# Reading a minibinder's interface with an OmpA-like domain

We start with a 94-residue minibinder of three helices, set against an OmpA-like domain-containing protein from Pasteurellaceae. Every structure and outcome here comes from a model's prediction, and none from an experiment.

The target's sequence: MIKNLAKLTAVAATSMMLAGCFSAKSINLDAPAPAVAPAPAKPAKEYTLSGDFLFDFDKSNLSAQGKSTLNRIAQELKAAGSSKVVVTGYTDRLGSAAYNLKLSQERANTAKAYLQAQGVKAKISAVGRGKANQVKACNGVSGDALKACLKPNRRVHIKAN

The starting binder: QLSEEERMERLFEYMENYMEAMMEVFREIFEQDDDDDDVELLFAYFMRFVEAYAKLDDPNERYAIFEEMKEFFEENFKRVKGYGLYLEFLRRAA

Co-folded model of the target and the binder:
């Protein structure tokens, strides 16, 4: 028996207090949703950080270099008066998509928690994108050379208003 | 015609691509200036589905959890501001 299906159903039942918040909500879906158009690329505070420098390999704990980097970013975000921040984690294409979604989400959560601890008062959302949006394909490369070639894909992106 | 092995491989790829694309929907919603606490709750549930999926080895059990996830979000996204983005995603993911 997929006992986690029963547990997922039980999680939904355990979350009945939260599901109750959904059921009675006055969410008006009668109004037409605004068209989702790609916004023109606008200047915003954006940071692309190497996952290899921020975290230990295949882990979500911050390295000393990662903490130092995020300290500087936290100061810049506070000085800019940013009100909303989105932290997006990415991996290379090695391994399963589900594993990579979990790893990238954990890394994004860790960066979010650290920025909050450093006094960033903006609303921070953390999203793991796993192996989506690879910036370097590294076709025709194998072994240790492949792992090295894929390094630009292992990254954290921070976007703030 | 696809062999049984090829069909299973494509289904696995489809399910994983679907979950990755769902993460993009959430990222796009979070980048909007409109805050919606219900979307954050939906995201927490989504991550529980992904974690349960990732712990399973049996393809039939993975497919069952994936279908439960789809039904859950099809019903619950109707109630949140990100619904338009979710509908766009459904068109692209089909």
């Amino acid at each position: 028996m997929i006992k986690n299906l029963a547990k997922l159903t039980a999680v939904a039942a355990t979350s009945m207090m939260l599901a109750g918040c959904f059921s009675a909500k006055s969410i008006n879906l009668d109004a037409p949703a605004p068209a989702v158009a790609p916004a023109p690329a606008k200047p915003a505070k954006e940071y692309t950080l190497s996952g290899d420098f921020l975290f230990d390999f295949d882990k979500s704990n911050l390295s000393a270099q990662g903490k130092s980097t995020l300290n500087r970013i936290a100061q810049e975000l506070k000085a800019a008066g940013s009100s909303k921040v989105v932290v997006t984690g990415y991996t290379d294409r090695l391994g399963s998509a589900a594993y990579n979604l979990k790893l990238s989400q954990e890394r994004a959560n860790t960066a979010k928690a650290y920025l909050q601890a450093q006094g960033v008062k903006a609303k921070i959302s953390a999203v793991g994108r796993g192996k989506a949006n690879q910036v370097k394909a590294c076709n025709g490369v194998s072994g240790d050379a492949l792992k090295a070639c894929l390094k630009p894909n292992r990254r954290v992106h921070i976007k703030a208003n | 015609q696809l062999s049984e092995e090829e069909r299973m491989e494509r289904l696995f790829e489809y399910m994983e691509n679907y979950m990755e694309a769902m993460m993009e929907v959430f990222r796009e919603i979070f980048e909007q200036d409109d805050d919606d606490d219900d979307v954050e709750l939906l995201f927490a549930y989504f991550m529980r589905f992904v974690e349960a999926y990732a712990k399973l080895d049996d393809p039939n059990e993975r497919y069952a959890i994936f279908e439960e996830m789809k039904e859950f979000f099809e019903e619950n996204f109707k109630r949140v501001k990100g619904y338009g983005l979710y509908l766009e995603f459904l068109r692209r993911a089909a």

The binder's first helix runs from the target's helical Ala97 and Leu101, past Arg129 in a loop, to strands bearing Val86, Thr88 and Val127. An acidic binder loop meets the target's Lys84 and Lys123, while the second helix rests against its Ala98, Leu101 and Gln105. Each design is compared with the best so far, the reference, which is initially this binder.

## 1. Asp38Glu/Asn76Gly

Is predicted binding better after Asp38Glu/Asn76Gly, or not? Better, yes. Neither position, in the second and third helices respectively, holds a steady target contact before or after. The binder shifts and its Glu16 loses a hydrogen bond to the backbone of the target's Ala97, so the contacts do not explain the gain. This becomes the reference.

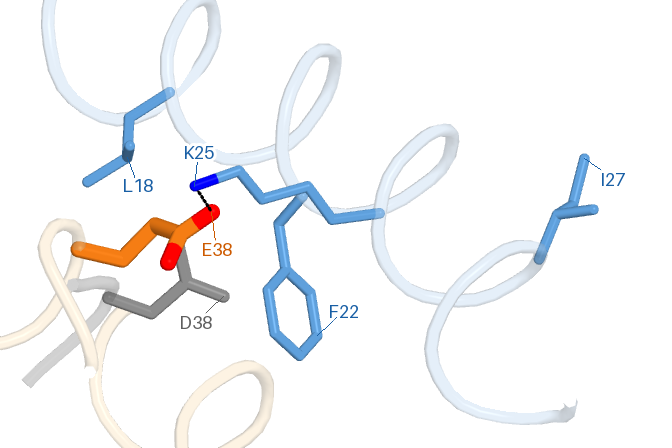
Asp38Glu near the target's Leu18, Phe22 and Lys25, with the old side chain gray, the new one orange and target residues blue. The close-ups each come from a single predicted structure, whose polar contacts are dashed; the text goes by what most predictions agree on, which may be fewer bonds.

## 2. Glu24Ile/Glu31Met/Glu51Leu

Should we expect Glu24Ile/Glu31Met/Glu51Leu to leave binding intact, or change it? Change it, much for the worse, and the model cannot place the binder reliably. Glu24 forms a salt bridge with the target's Arg129, Glu31 lies against its Val86, and Glu51 against its Lys102. Trading acids for hydrophobic side chains probably suits this basic surface poorly, though we cannot single out one replacement.

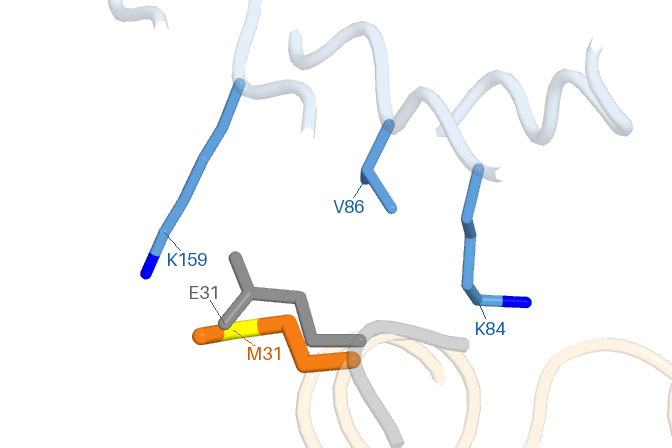
Glu31Met, overlaid on the earlier pose, beside the target's Lys84, Val86 and Lys159.

## 3. Glu20Leu/Tyr45Lys

Is Glu20Leu/Tyr45Lys expected to enhance affinity or reduce it? To reduce it sharply, leaving no trustworthy pose. In the reference, first-helix Glu20 leans on the target's Leu101 and has a backbone hydrogen bond with its Arg129; Tyr45 has no lasting contact. Both replacements make the binder more positive, which may be unwelcome here.

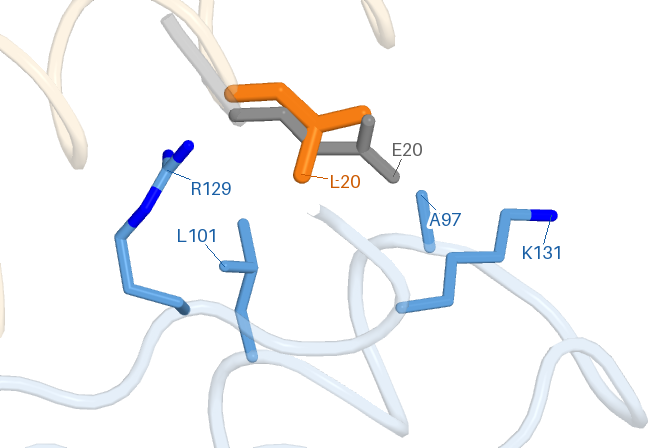
Glu20Leu, overlaid on the earlier pose, near the target's Leu101, Arg129 and Lys131.

## 4. Phe30Tyr/Phe46Ala

Would Phe30Tyr/Phe46Ala count as affinity-maturing? Yes, it matures predicted affinity. Tyrosine keeps the ring's contact with the target's Ser125 and Val127, along with the backbone hydrogen bond to its Lys84. Position 46 stays out of contact. As the pose shifts, binder Asp33 gains a salt bridge to target Lys123, and binder Met23 leaves target Gly128. The new charge pair may help, but credit belongs to both replacements together. This is our new reference.

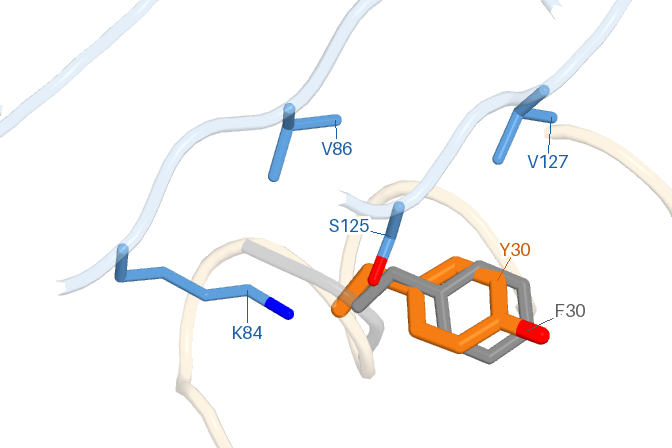
Phe30Tyr by the target's Lys84, Ser125 and Val127, with the old binder overlaid on the new pose.

## 5. Glu16Val

Does Glu16Val raise predicted binding? It doesn't; it lowers it drastically, and the binder's placement becomes uncertain. Glu16, in the first helix, rests on the target's Ala97. Valine is shorter, uncharged and less comfortable in a helix, and any of those differences could matter. Even a modest-looking contact can mark a sensitive position.

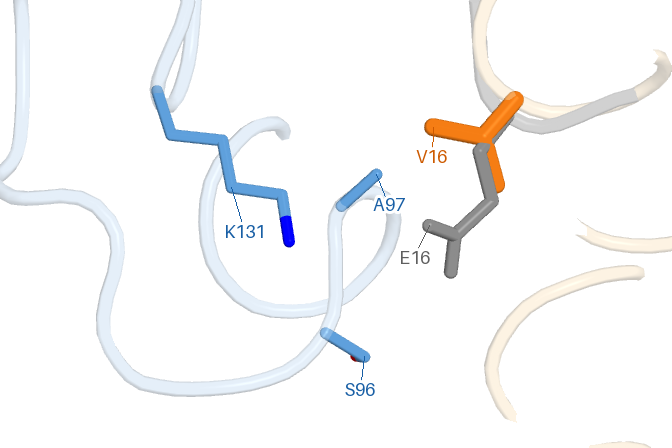
Glu16Val, overlaid on the earlier pose, near the target's Ser96, Ala97 and Lys131.

## 6. Met19Gln/Glu31Ala

Does Met19Gln/Glu31Ala do anything to predicted binding at all? Yes, it weakens it greatly, with no dependable pose. Met19 only grazes the target's Leu101, whereas Glu31 now touches its Val86 and forms a salt bridge with its Lys159. Alanine has neither the reach nor the charge for that, making it the likelier cause, though the pair is not separated.

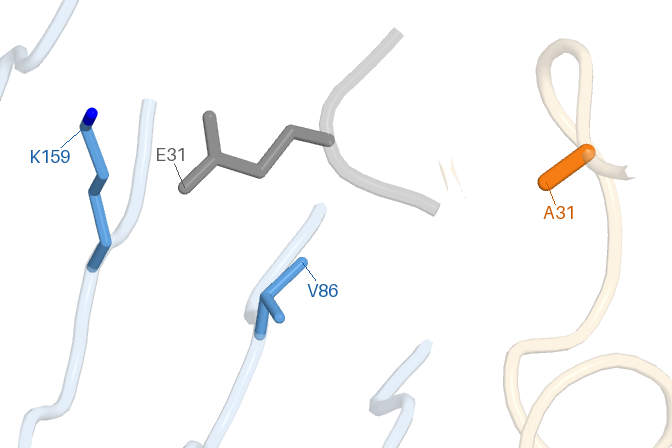
Glu31Ala, overlaid on the earlier pose, facing the target's Val86 and Lys159.

## 7. Asp35Asn/Glu61Asp

Is computed binding better after Asp35Asn/Glu61Asp? Not better; about unchanged, so the reference stays. Loop residue Asp35 forms salt bridges with the target's Lys84 and Lys123, while neutral asparagine merely brushes Lys123. Position 61, in the third helix, has no steady contact either way. The binder takes a different pose, which may offset the lost charge pairs.

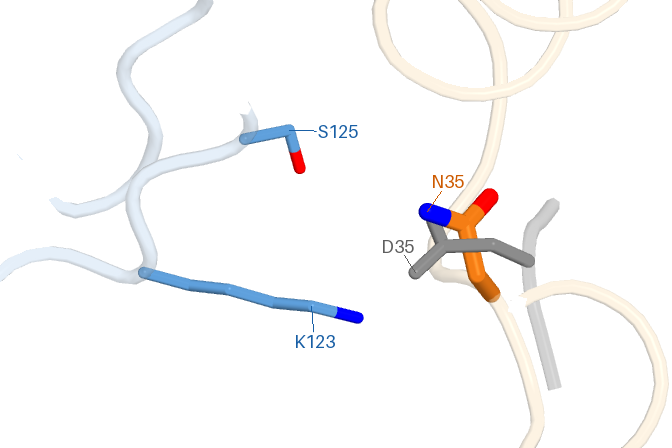
Asp35Asn near the target's Lys123 and Ser125, with the old binder overlaid on the new pose.

## 8. Ala21Val/Glu61Asp

Should we expect Ala21Val/Glu61Asp to preserve binding, or change it? Preserve it, more or less. Ala21 just reaches the target's Arg129; after a shift in pose, valine has no regular partner, and position 61 again has none. Little seems at stake at either site, and we keep the reference.

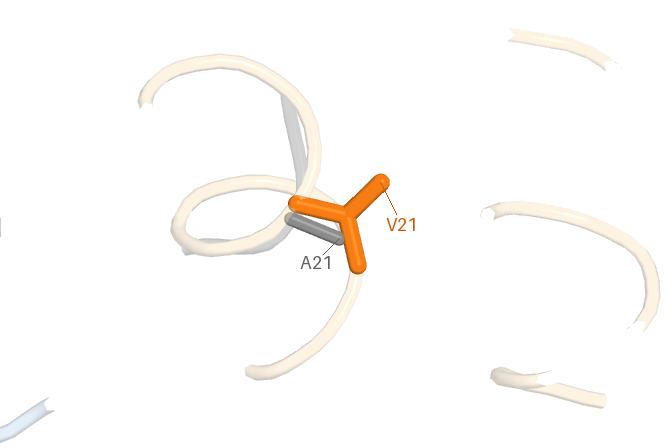
Ala21Val, with the old binder overlaid on the new pose and no target residue close enough to draw.

## 9. Glu31Arg/Ala64Ser

Is Glu31Arg/Ala64Ser expected to be affinity-enhancing or affinity-reducing? Reducing. Arginine gives up the contact with the target's Val86 and puts a positive charge near its Lys159, where there was a salt bridge. Position 64 stays clear of the target. The shifted binder brings Met23 onto target Leu101, but the loss of the acid, compounded by repulsion, plausibly outweighs that.

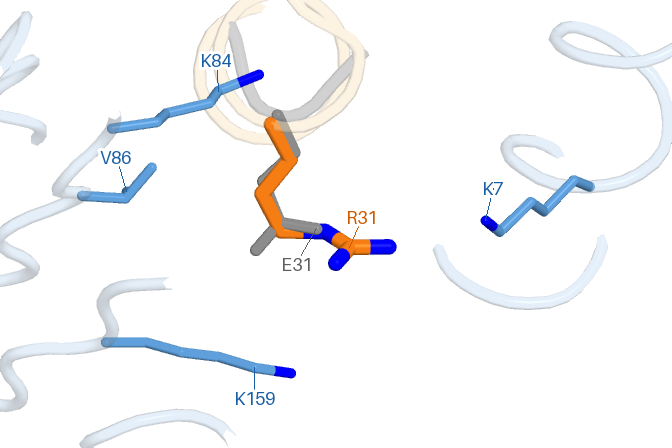
Glu31Arg near the target's Val86 and Lys159, with the old binder overlaid on the new pose.

## 10. Arg10Val/Asp33Glu/Glu68Pro

Would Arg10Val/Asp33Glu/Glu68Pro mature affinity? No, predicted affinity erodes severely, and no convincing complex emerges. Of these positions, only Asp33 holds a steady contact, its salt bridge to the target's Lys123. Glutamate keeps the charge but lengthens the side chain, while proline could disrupt the third helix. The cause may lie in the fold as much as the interface.

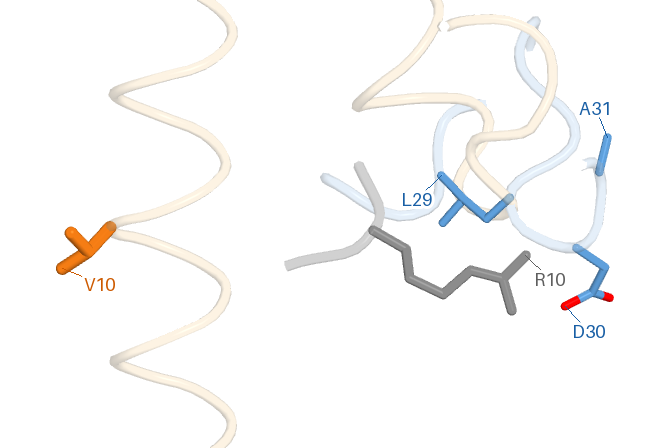
Arg10Val, overlaid on the earlier pose, near the target's Leu29, Asp30 and Ala31.

## 11. Glu28Phe/Glu31Tyr

Does Glu28Phe/Glu31Tyr raise binding in the model? No, it lowers it steeply, and the pose is left in doubt. Glu28 has no stable partner, but Glu31 pairs with the target's Lys159. Aromatic rings add bulk to the first helix and cannot supply that salt bridge, a likely part of the loss.

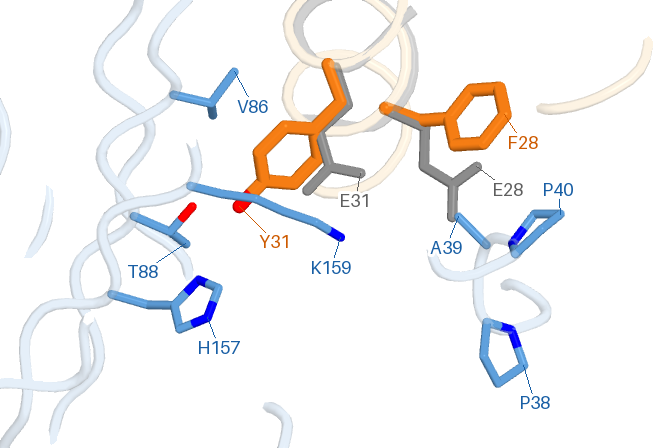
Glu28Phe/Glu31Tyr, overlaid on the earlier pose, near the target's Val86, Thr88, His157 and Lys159.

## 12. Asp33Asn

Does Asp33Asn alone do anything to predicted binding? Yes, it weakens it so much that no reliable pose remains. Asparagine is nearly the size of aspartate but lacks the charge for a salt bridge with the target's Lys123. We can infer that charge matters at this loop position, apparently more than at position 35.

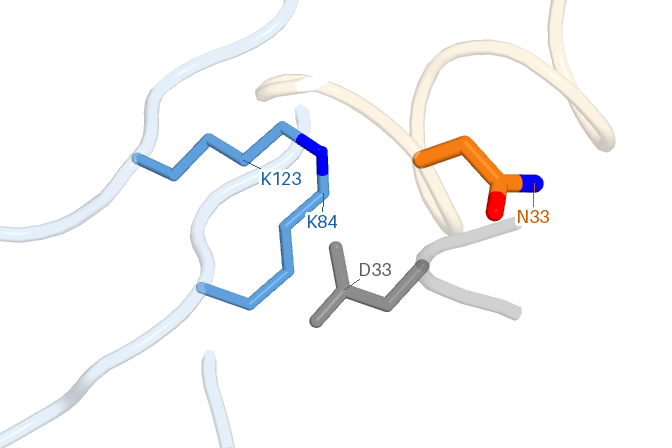
Asp33Asn, overlaid on the earlier pose, beside the target's Lys84 and Lys123.

## 13. Arg27Gln/Glu31Leu/Leu41Ile

Is modelled binding better after Arg27Gln/Glu31Leu/Leu41Ile? No, it is far worse, with the binder's position unresolved. Arg27 lies across the target's Thr88, Val127 and Arg129, close to that arginine's like charge; Leu41 has no steady contact. Glutamine would remove the repulsion, but leucine at 31 forfeits the bridge to target Lys159, so we cannot judge glutamine on its own.

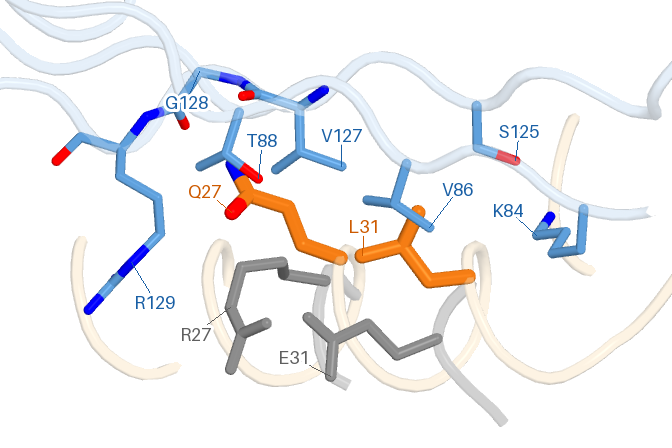
Arg27Gln/Glu31Leu, overlaid on the earlier pose, over the target's Val86, Thr88, Val127 and Arg129.

## 14. Phe66Trp/Lys70Leu

Should we expect Phe66Trp/Lys70Leu to leave binding intact? Yes, roughly intact, although the pose is different. Both positions lie in the third helix, and neither engages the target consistently before or after. That may be why larger or greasier side chains are tolerated. The reference stands.

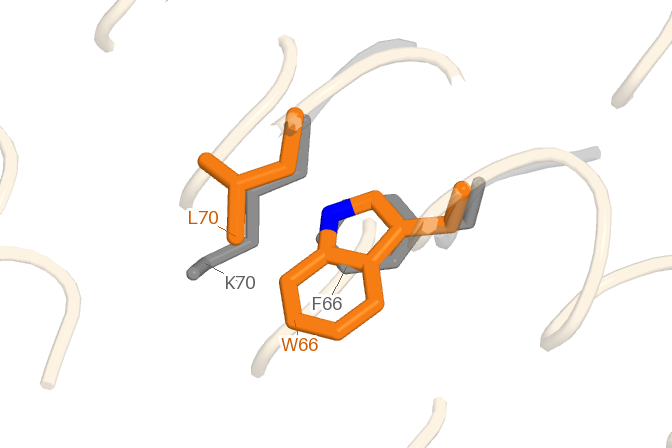
Phe66Trp/Lys70Leu, with the old binder overlaid on the new pose and no target residue near enough to show.

## 15. Arg10Val/Phe43Trp

Is Arg10Val/Phe43Trp expected to enhance affinity or reduce it? To reduce it heavily, with no credible placement. Second-helix Phe43 sits against the target's Gln105 and Val127, where tryptophan may be too bulky. Yet Arg10Val, despite its lack of steady contacts in the reference, also appears in design 10, so it remains a suspect.

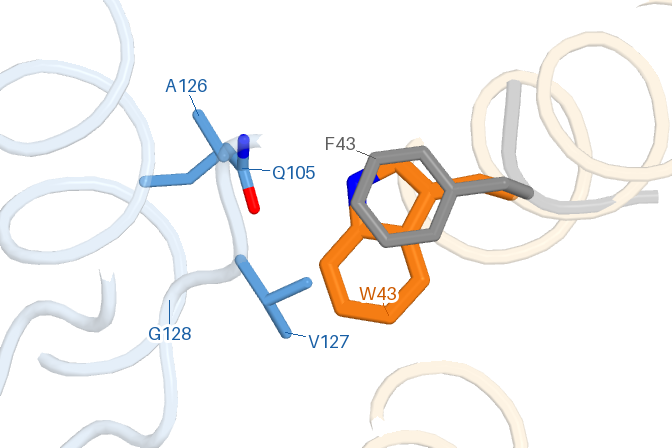
Phe43Trp, overlaid on the earlier pose, by the target's Gln105, Ala126 and Val127.

## 16. Arg27His

Would Arg27His be considered affinity-maturing? Yes, predicted affinity improves greatly. Histidine retains arginine's contacts with the target's Thr88, Val127 and Arg129, and adds hydrogen bonds to Thr88 and Arg129. A compact, mostly neutral ring probably suits this spot because it forms those bonds without repelling Arg129.

The pose shifts too. Binder Glu16 regains its hydrogen bond to target Ala97, Met23 settles on target Leu101, and Asp33 adds a salt bridge to target Lys84. Binder Glu20 loses its contacts, and Glu31 its salt bridge. This becomes the reference.

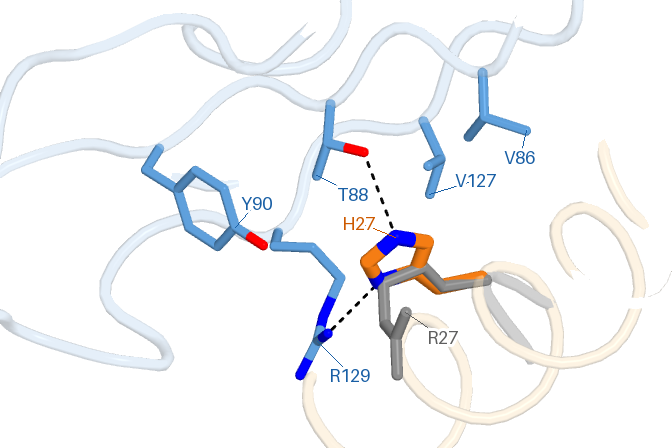
Arg27His among the target's Thr88, Val127 and Arg129, with the old binder overlaid on the new pose.

## 17. Phe43Asn/Phe49Tyr/Ala54Gly

Does Phe43Asn/Phe49Tyr/Ala54Gly raise predicted binding? It does. In the second helix, the smaller Asn43 only skims the target's Gln105, Ala126 and Val127, Gly54 loosens contact with its Ala98, and position 49 still has no steady partner.

Less bulk may let the binder reseat. Its Glu20 returns to target Leu101, Glu31 again bridges to target Lys159, and Asp35 hydrogen-bonds to target Ser125. Meanwhile, Glu16's hydrogen bond goes, Glu31 leaves target Val86, and Tyr53 leaves target Ala98. All three replacements pass together into the new reference.

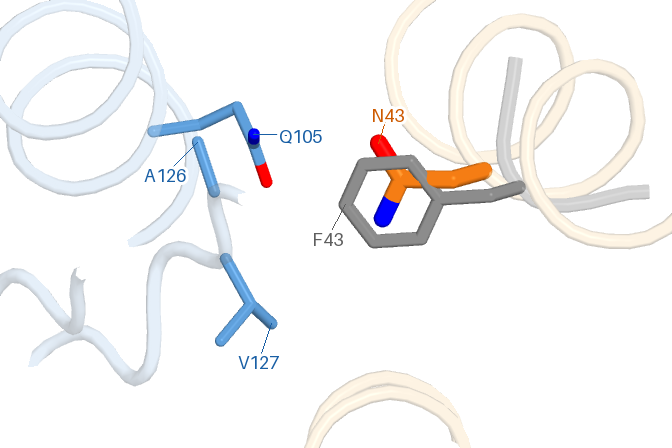
Phe43Asn beside the target's Gln105, Ala126 and Val127.

## 18. Val50Ile/Glu51Asp

Does Val50Ile/Glu51Asp do anything to predicted binding? Not really, it is about neutral. Isoleucine covers the target's Ala98 and Leu101 as valine does, and aspartate keeps the salt bridge to its Lys102. A shift brings binder Lys55 near that same positive charge. With the chemistry largely conserved, the reference stays.

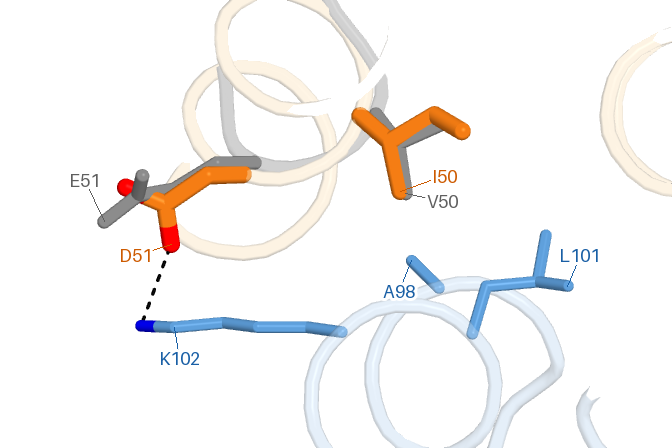
Val50Ile/Glu51Asp against the target's Ala98, Leu101 and Lys102.

## What this target wants

The best is design 17, carrying Arg27His/Phe30Tyr/Asp38Glu/Phe43Asn/Phe46Ala/Phe49Tyr/Ala54Gly/Asn76Gly. It is predicted to bind far better than the start, with a confidently modelled interface.

Its sequence: QLSEEERMERLFEYMENYMEAMMEVFHEIYEQDDDDDEVELLNAYAMRYVEAYGKLDDPNERYAIFEEMKEFFEEGFKRVKGYGLYLEFLRRAA

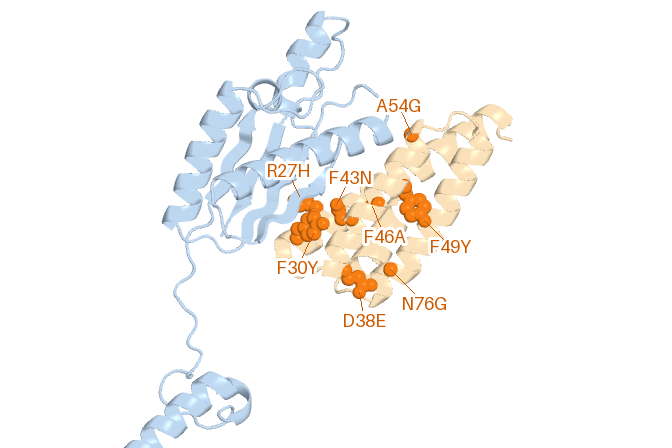
The final complex, with the target pale blue, the binder pale orange and side chains that differ from the start as orange spheres.

The predictions favor hydrophobic contact bordered by acids. Binder Met23 and Val50 cover the target's Leu101, aromatic Tyr30 lies on its Val86, Ser125 and Val127, and Met47 meets its Gln105. The clearest single gain is histidine at 27, hydrogen-bonding to target Thr88 and Arg129.

Around these, binder Glu24 pairs with target Arg129, Glu31 with Lys159, Glu40 with Lys112, Glu51 with Lys102, and Asp33 and Asp35 with Lys84 and Lys123. Position 35 appears forgiving, and position 51 accepts either acid.

The predictions argue against valine at 16, neutralizing Asp33, and placing positive charges beside the target's own. They also favor keeping Glu31, since every design replacing it fares worse, though always with other replacements present. More tentatively, they favor avoiding extra bulk at 43 and keeping the interface acids rather than trading them for hydrophobic side chains.